# A helical minibinder against Neisseriaceae adenosylmethionine decarboxylase

The starting design was a 69-residue minibinder that laid two helices across the β-strands of its target, adenosylmethionine decarboxylase from Neisseriaceae. All structures and binding changes described here came from a computational model, and none was measured.

Target sequence: MQPENHGLLDLYGCDVESLKDEGRLKNWLSEAAEAAGATILGSHFHTFGGEGGVTGVLLLAESHISIHTWPEHGFAAVDAFICGSSELETVRQILQTALQATNSEWTVYRRGSRWD

Starting design: SNVLNLSEEEYKNIVQDAMDSLIFRFDEFMKKFPPSEKVEKEKKEFAKFLEEMLKKFEELFPELKKANQ

Predicted complex (target, then binder):
């Protein structure tokens, strides 16, 4: 396993109906992972009751990509642990477009520079 | 190809990393809200999600190995 970067992607102003749709979210995360060159081993997704959001994870051969959504806030939190900054940018572009986010923000952690 | 080289320990580490990330992000966001029945219900539902995820991924590993034999 060689993840050099752990990217925390915050997506704002997302399409509310998309944030509730487990099937579409799974498809979009899968598309992003494949475009970044990752091999998907499996996944698990759950839609929270009471018009809640979705939590999901794709398990990748060397890492993972995960999402939590809060439709009432138009917000999605994506964690991507994928090699290379260009691969992380690919994930951001696909997801920002798919969710129609009005803004997105990366926080990236490297080994040895976590939180500091 | 990478599945063929993946040890059980490496697989378990990948799953644990995913679990830690999910917990961290969920907890960080939920701190923004005051205690409520809705917040407690969502926390319980999330805990159940994690339990189901772990069971599913524990069952997945041997299936991945069989598929590559």

Helix 1 ran from the target's Leu41 and Leu59, past His64 and the acidic pair Asp10 and Asp79, to Trp70 and His73. Helix 2 returned along the target's Phe48, His46 and His44. Each trial made substitutions in the best binder so far, called the reference, and was compared with it.

## Trial 1: F24Y

The binder's Phe24, on helix 1, only grazed the target's Leu8. In the prediction, F24Y seemed not to matter for binding. The tyrosine brushed the target's Asp116 instead, suggesting a position too peripheral for an added hydroxyl to count. The starting design remained the reference.

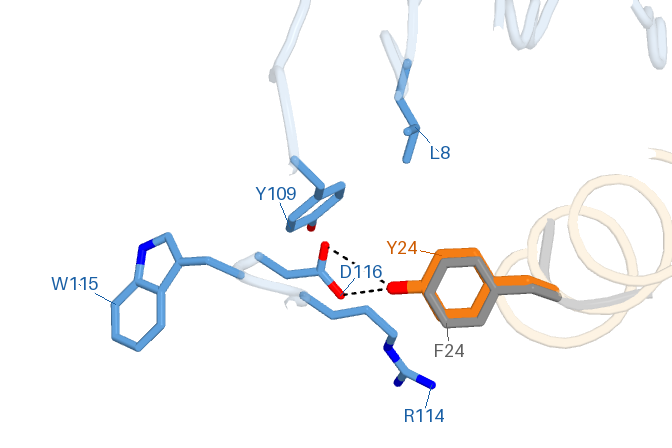
F24Y, with the old side chain in gray, the new one in orange, and target residues including Leu8 and Asp116 in blue. The close-ups each come from a single predicted structure, whose polar contacts are dashed; only those that persist from model to model count as bonds in the text.

## Trial 2: K56Q

On helix 2, the binder's Lys56 lay against the target's His44 and hydrogen-bonded to its Ser43 backbone. For K56Q, predicted binding held steady. Glutamine preserved both contacts and added a hydrogen bond to His44, which may have been worth little more than the bond to water it would replace. It was not kept.

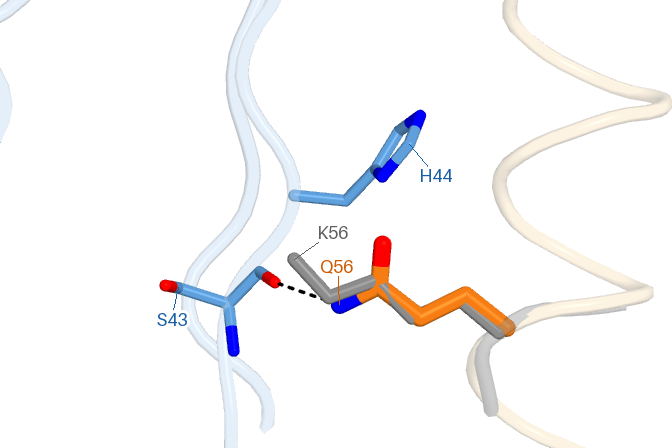
K56Q beside the target's Ser43 and His44.

## Trial 3: V15M + S21Q + M53H

The binder's Val15 touched target Leu59, its Ser21 hydrogen-bonded to target His64, and its Met53 rested on target His44 and Val57. With V15M + S21Q + M53H installed, the design was predicted to be a far inferior binder, and it was discarded.

The binder shifted on the target. Met15 added contact with His44, Gln21 left His64 for the target's Asp79 and Phe81, and His53 hydrogen-bonded to His44 but lost Val57. Poorer nonpolar cover or crowding at position 21 could have been responsible, but the effects were not separated.

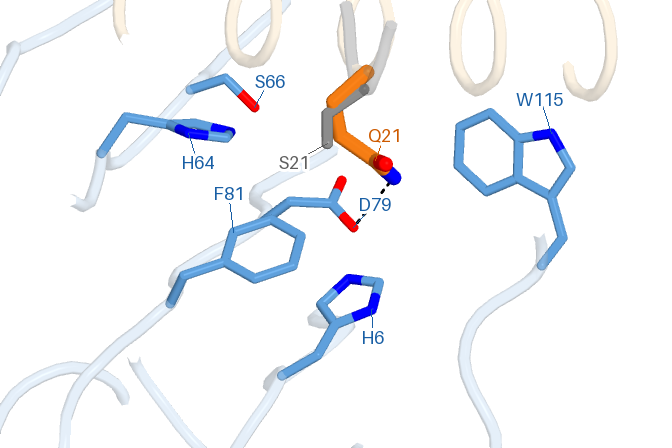
S21Q among target residues including His64, Asp79 and Phe81.

## Trial 4: L22Y

The binder's Leu22 sat against the target's Val57, Ser66 and His68. L22Y seemed to hurt computed binding, so leucine stayed. The tyrosine hydrogen-bonded to the target's Thr55 and its Gly56 and Ile67 backbone, but gave up His68. Those bonds probably did not repay the cost of burying a larger, more polar side chain.

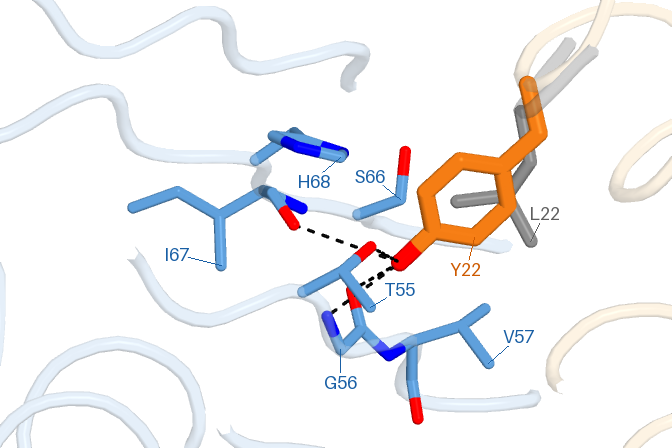
L22Y with the target's Thr55 to Val57 and Ser66 to His68.

## Trial 5: L4E + D17A + F49Y

The binder's Leu4 had no lasting target contact, its Asp17 skimmed target His64, and its Phe49 lay on target His44, Phe45, His46 and Thr55. For L4E + D17A + F49Y, predicted binding was higher, and all three entered the reference.

Glu4 and Ala17 were as uninvolved as their predecessors. Tyr49 retained the ring contacts and added hydrogen bonds to the target backbone at His44 and Val57. A hydroxyl that found partners without disturbing the packing was the likeliest source of the gain, although F49Y was never tested alone.

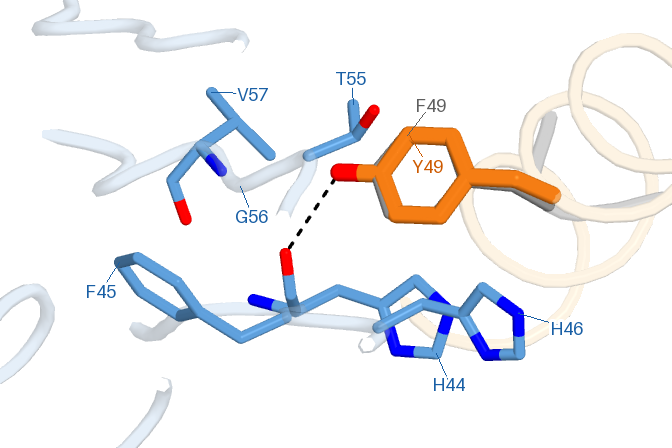
F49Y with the target's His44 to His46 and Thr55 to Val57.

## Trial 6: E4L + Y49F + M53F

In the new reference, Glu4 had no steady partner, Tyr49 bonded to the target backbone, and Met53 touched target His44 and Val57. E4L + Y49F + M53F appeared to weaken modelled binding and was dropped.

Leu4 found no partner either, Phe49 kept the ring contacts without the hydrogen bonds, and Phe53 touched only Val57. The result fitted a useful role for the Tyr49 hydroxyl, though swapping flexible methionine for a rigid ring may also have cost something.

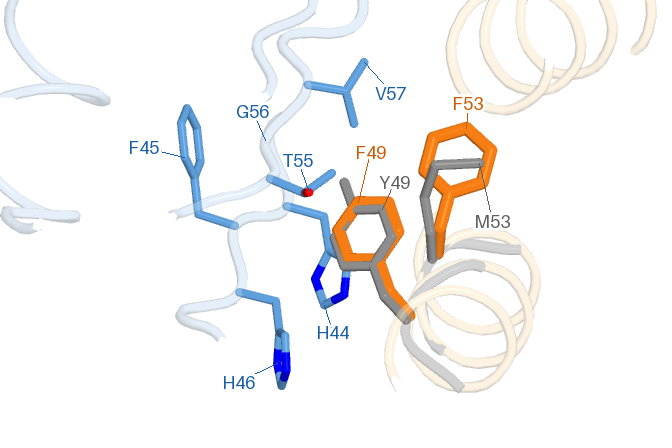
Y49F + M53F near target residues including His44, Thr55 and Val57.

## Trial 7: R25K

The binder's Arg25 formed salt bridges with the target's Asp10 and Asp79, hydrogen-bonded to its Val78 backbone, and lay along its Leu8 and Ala77. For R25K, predicted binding was far lower, and arginine was retained.

Lysine still reached Leu8, Ala77 and Asp10 but lost Asp79 and Val78. Positive charge alone was apparently insufficient: arginine's broad guanidinium group can engage partners spread too widely for lysine's single amine.

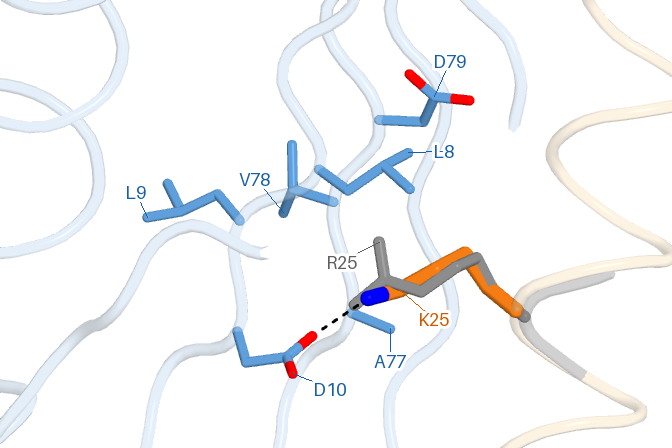
R25K with the target's Leu8 to Asp10 and Ala77 to Asp79.

## Trial 8: F57H

The binder's Phe57 covered the target's Ser43, His44, Val57 and Leu59. With F57H installed, the design was expected to prove a much poorer binder, and it was set aside.

Histidine held on to Leu59 alone, and the binder's Ile14 and Val15 also lost contacts. The smaller, polar ring probably made a poor cover for this partly hydrophobic patch and loosened the packing nearby.

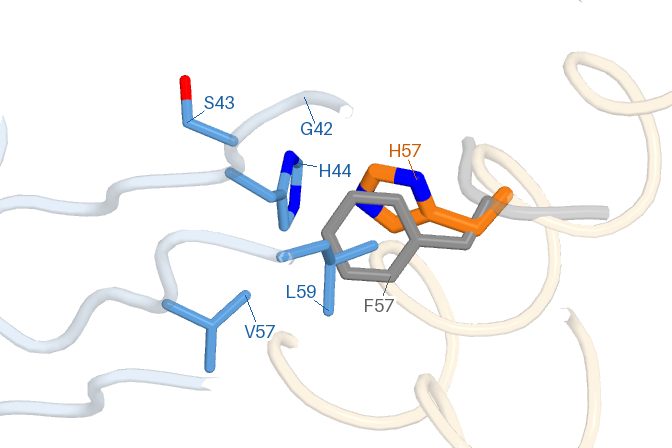
F57H against target residues including Ser43, His44, Val57 and Leu59.

## Trial 9: N2Y + L22Y + E52L

The reference's Asn2 hydrogen-bonded to target Thr39, its Leu22 touched target Thr55 and Ser66, and its Glu52 grazed target His44. N2Y + L22Y + E52L seemed to hurt predicted binding badly and was rejected.

The binder moved on the surface. Tyr2 met the target's Ala61 and Glu62, Tyr22 again bonded to the target's Thr55 and Gly56, and Leu52 stayed marginal. L22Y had been unfavorable alone and probably contributed, but the larger loss could not be assigned to one substitution.

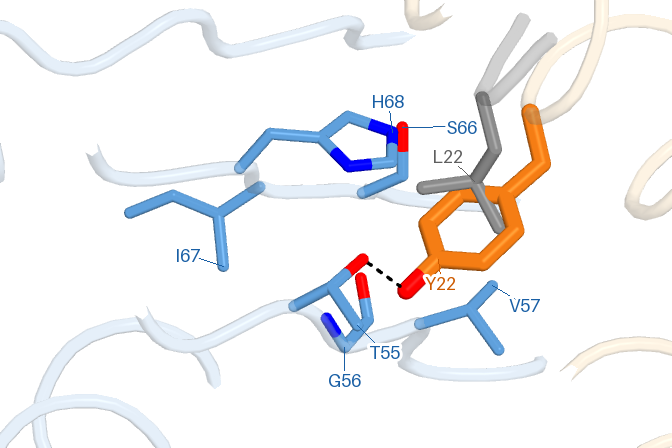
L22Y among target residues including Thr55, Gly56, Ser66 and His68.

## Trial 10: M30E + F33L + E52D

The binder's Met30 leaned on target Trp70 and its Phe33 on target His73, while its Glu52 hardly reached target His44. For M30E + F33L + E52D, computed binding was about level, and the reference stood.

Glu30 hydrogen-bonded to Trp70, Leu33 nearly lost His73, and Asp52 remained peripheral. Either these edge contacts mattered little or small gains and losses cancelled.

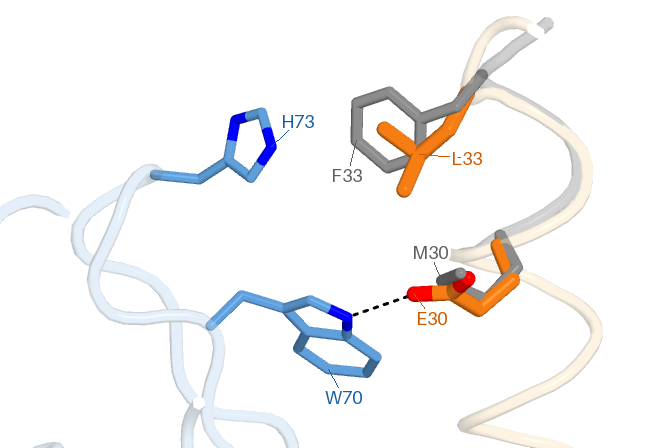
M30E + F33L beside the target's Trp70 and His73.

## Trial 11: E42R

The binder's Glu42, on helix 2, sat close to another negative charge, the target's Glu72. With E42R installed, the design was predicted to be a superior binder and became the reference.

Arginine lay against the target's Phe48 and Trp70 and hydrogen-bonded to its Thr69 backbone, while the binder's Leu22 and Phe46 regained contact with target His68. No salt bridge to Glu72 appeared. The gain probably came from removing repulsion and adding a long cationic side chain suited to aromatic neighbors.

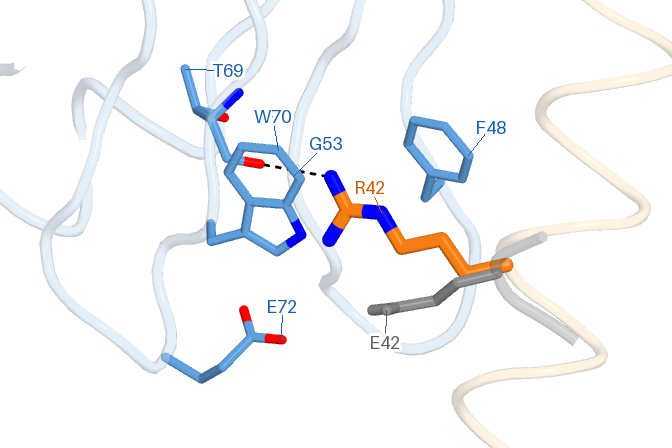
E42R with target residues including Phe48, Thr69, Trp70 and Glu72.

## Trial 12: K38A

The binder's Lys38 had paired with target Glu72 in the starting design but had no persistent contact in the reference. K38A seemed to make no difference to predicted binding and was not adopted. Alanine also found no partner, suggesting that the lysine was dispensable in this setting.

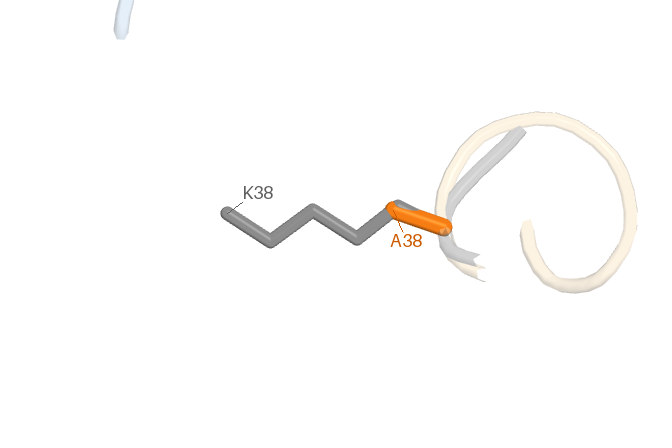
K38A, with no target residue near enough to be drawn.

## Trial 13: E52D

The binder's Glu52, in glancing contact with target His44, was next changed alone. For E52D, modelled binding was steady, and glutamate stayed. Aspartate kept the charge and the faint contact, so the shorter chain presumably changed little at the interface.

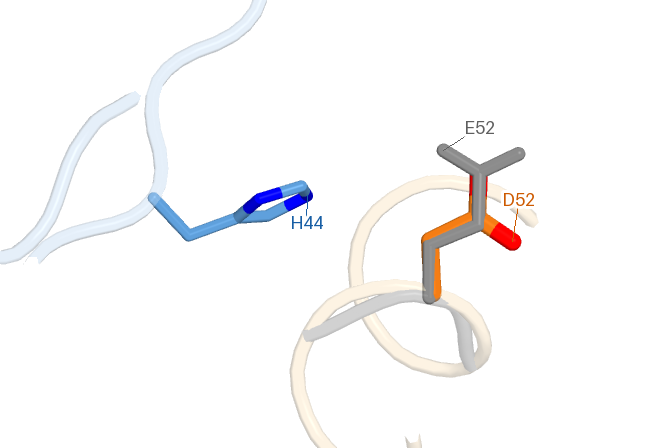
E52D near the target's His44.

## Trial 14: F61W

The binder's Phe61, late in helix 2, made no consistent target contact. With F61W installed, the design was expected to be an equivalent binder, and the reference was unchanged. Tryptophan did not engage the target either, so its extra surface apparently went unused.

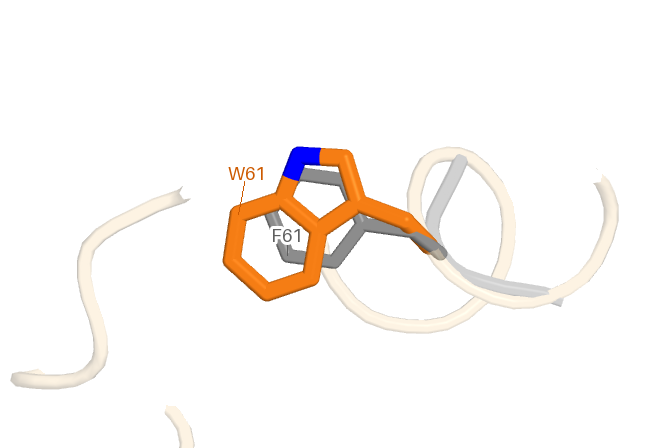
F61W, with no target residue close enough to show.

## Trial 15: Y11F + A17R + R25L

The binder's Tyr11 rested on target Leu41 and Leu59, its Ala17 brushed target His64, and its Arg25 bridged target Asp10 and Asp79. Y11F + A17R + R25L seemed to impair predicted binding and was not carried forward.

Phe11 kept both leucine contacts, and Arg17 reached the target's Phe81. Leu25 occupied the arginine's site without its salt bridges or backbone bond, the likeliest cause of the loss. The drop was milder than with R25K, perhaps because leucine packed better or the accompanying substitutions compensated.

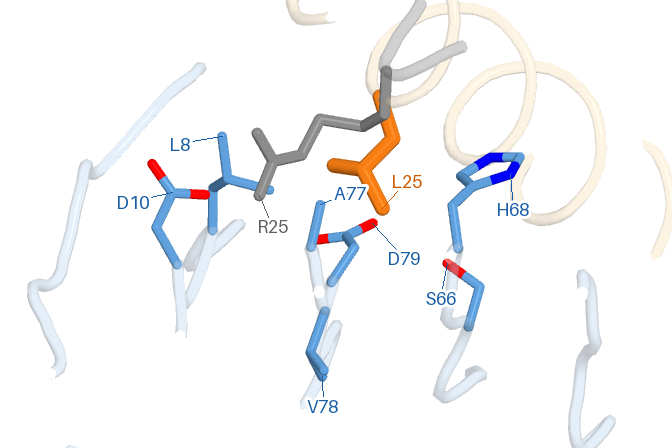
R25L among target residues including Leu8, Asp10, His68 and Asp79.

## Trial 16: I14N

The binder's Ile14 contacted the target's Leu59, Glu62 and Ser63. For I14N, predicted binding was essentially unchanged, so isoleucine remained. Asparagine kept Ser63 and hydrogen-bonded to the target backbone at Leu60 and Ala61. Beside this loop, polar bonds could apparently stand in for nonpolar packing.

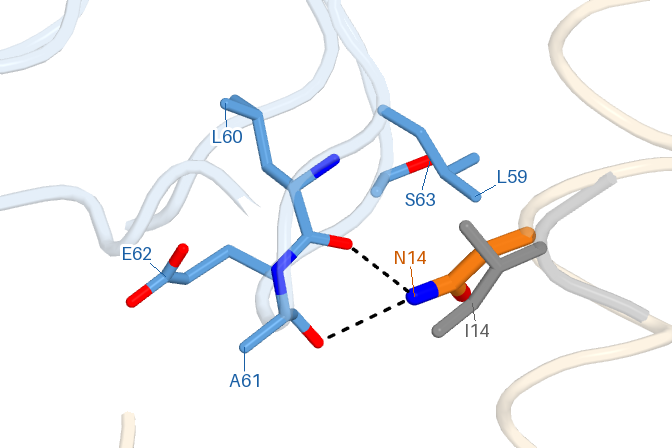
I14N alongside the target's Leu59 to Ser63.

## Trial 17: K56H

The binder's Lys56 still bonded to the target's Ser43 backbone and lay against its His44. With K56H installed, the design was computed to be a comparable binder, and lysine was kept. Histidine reproduced both contacts, as glutamine had, suggesting that several hydrogen-bond donors could serve here.

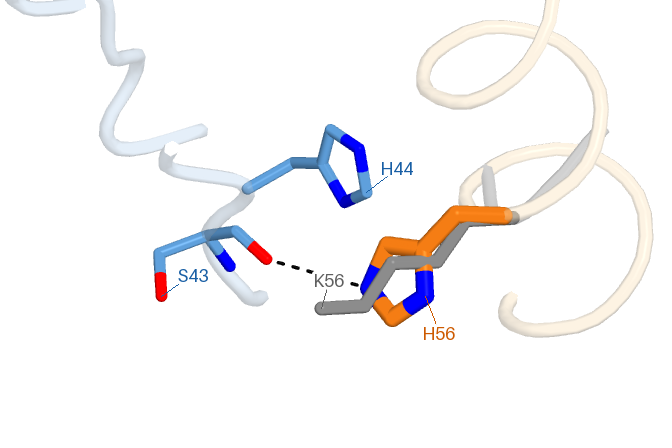
K56H next to the target's Ser43 and His44.

## The best design

The last reference carried L4E + D17A + E42R + F49Y. It was predicted to bind far better than the starting design, and its interface was modelled with confidence.

Final sequence: SNVENLSEEEYKNIVQAAMDSLIFRFDEFMKKFPPSEKVEKRKKEFAKYLEEMLKKFEELFPELKKANQ

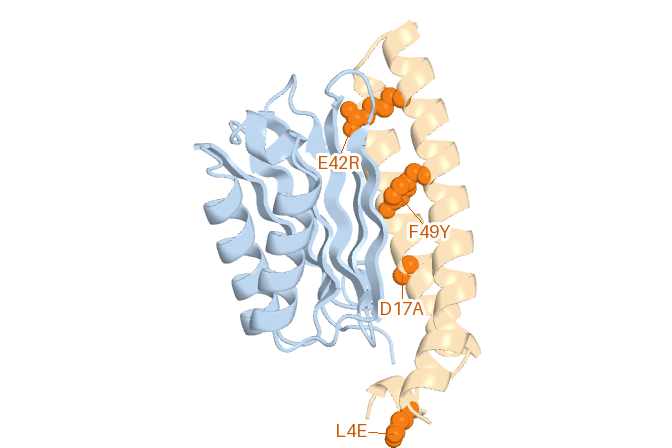
The whole final complex, with the target in pale blue, the binder in pale orange, and side chains that differ from the start as orange spheres.

## What this target wants from a binder

On helix 1, the predictions favored arginine at position 25, spanning the target's Asp10 and Asp79, and leucine over tyrosine at 22. On helix 2, they favored phenylalanine at 57 to cover target Val57 and Leu59, and arginine at 42 against target Phe48 and Trp70. Tyrosine at 49, bonding to the target backbone, was probably preferred too, although its bond to target Val57 vanished in trials 16 and 17 without evident cost.

Binder positions 14, 24, 38, 52, 56 and 61 tolerated the single substitutions tried, and extra hydrogen bonds did not reliably improve predicted binding. The predictions argued against replacing the binder's Arg25 even with lysine, putting a smaller polar ring at 57 or a bulky polar one at 22, and leaving glutamate at 42 beside the target's Glu72.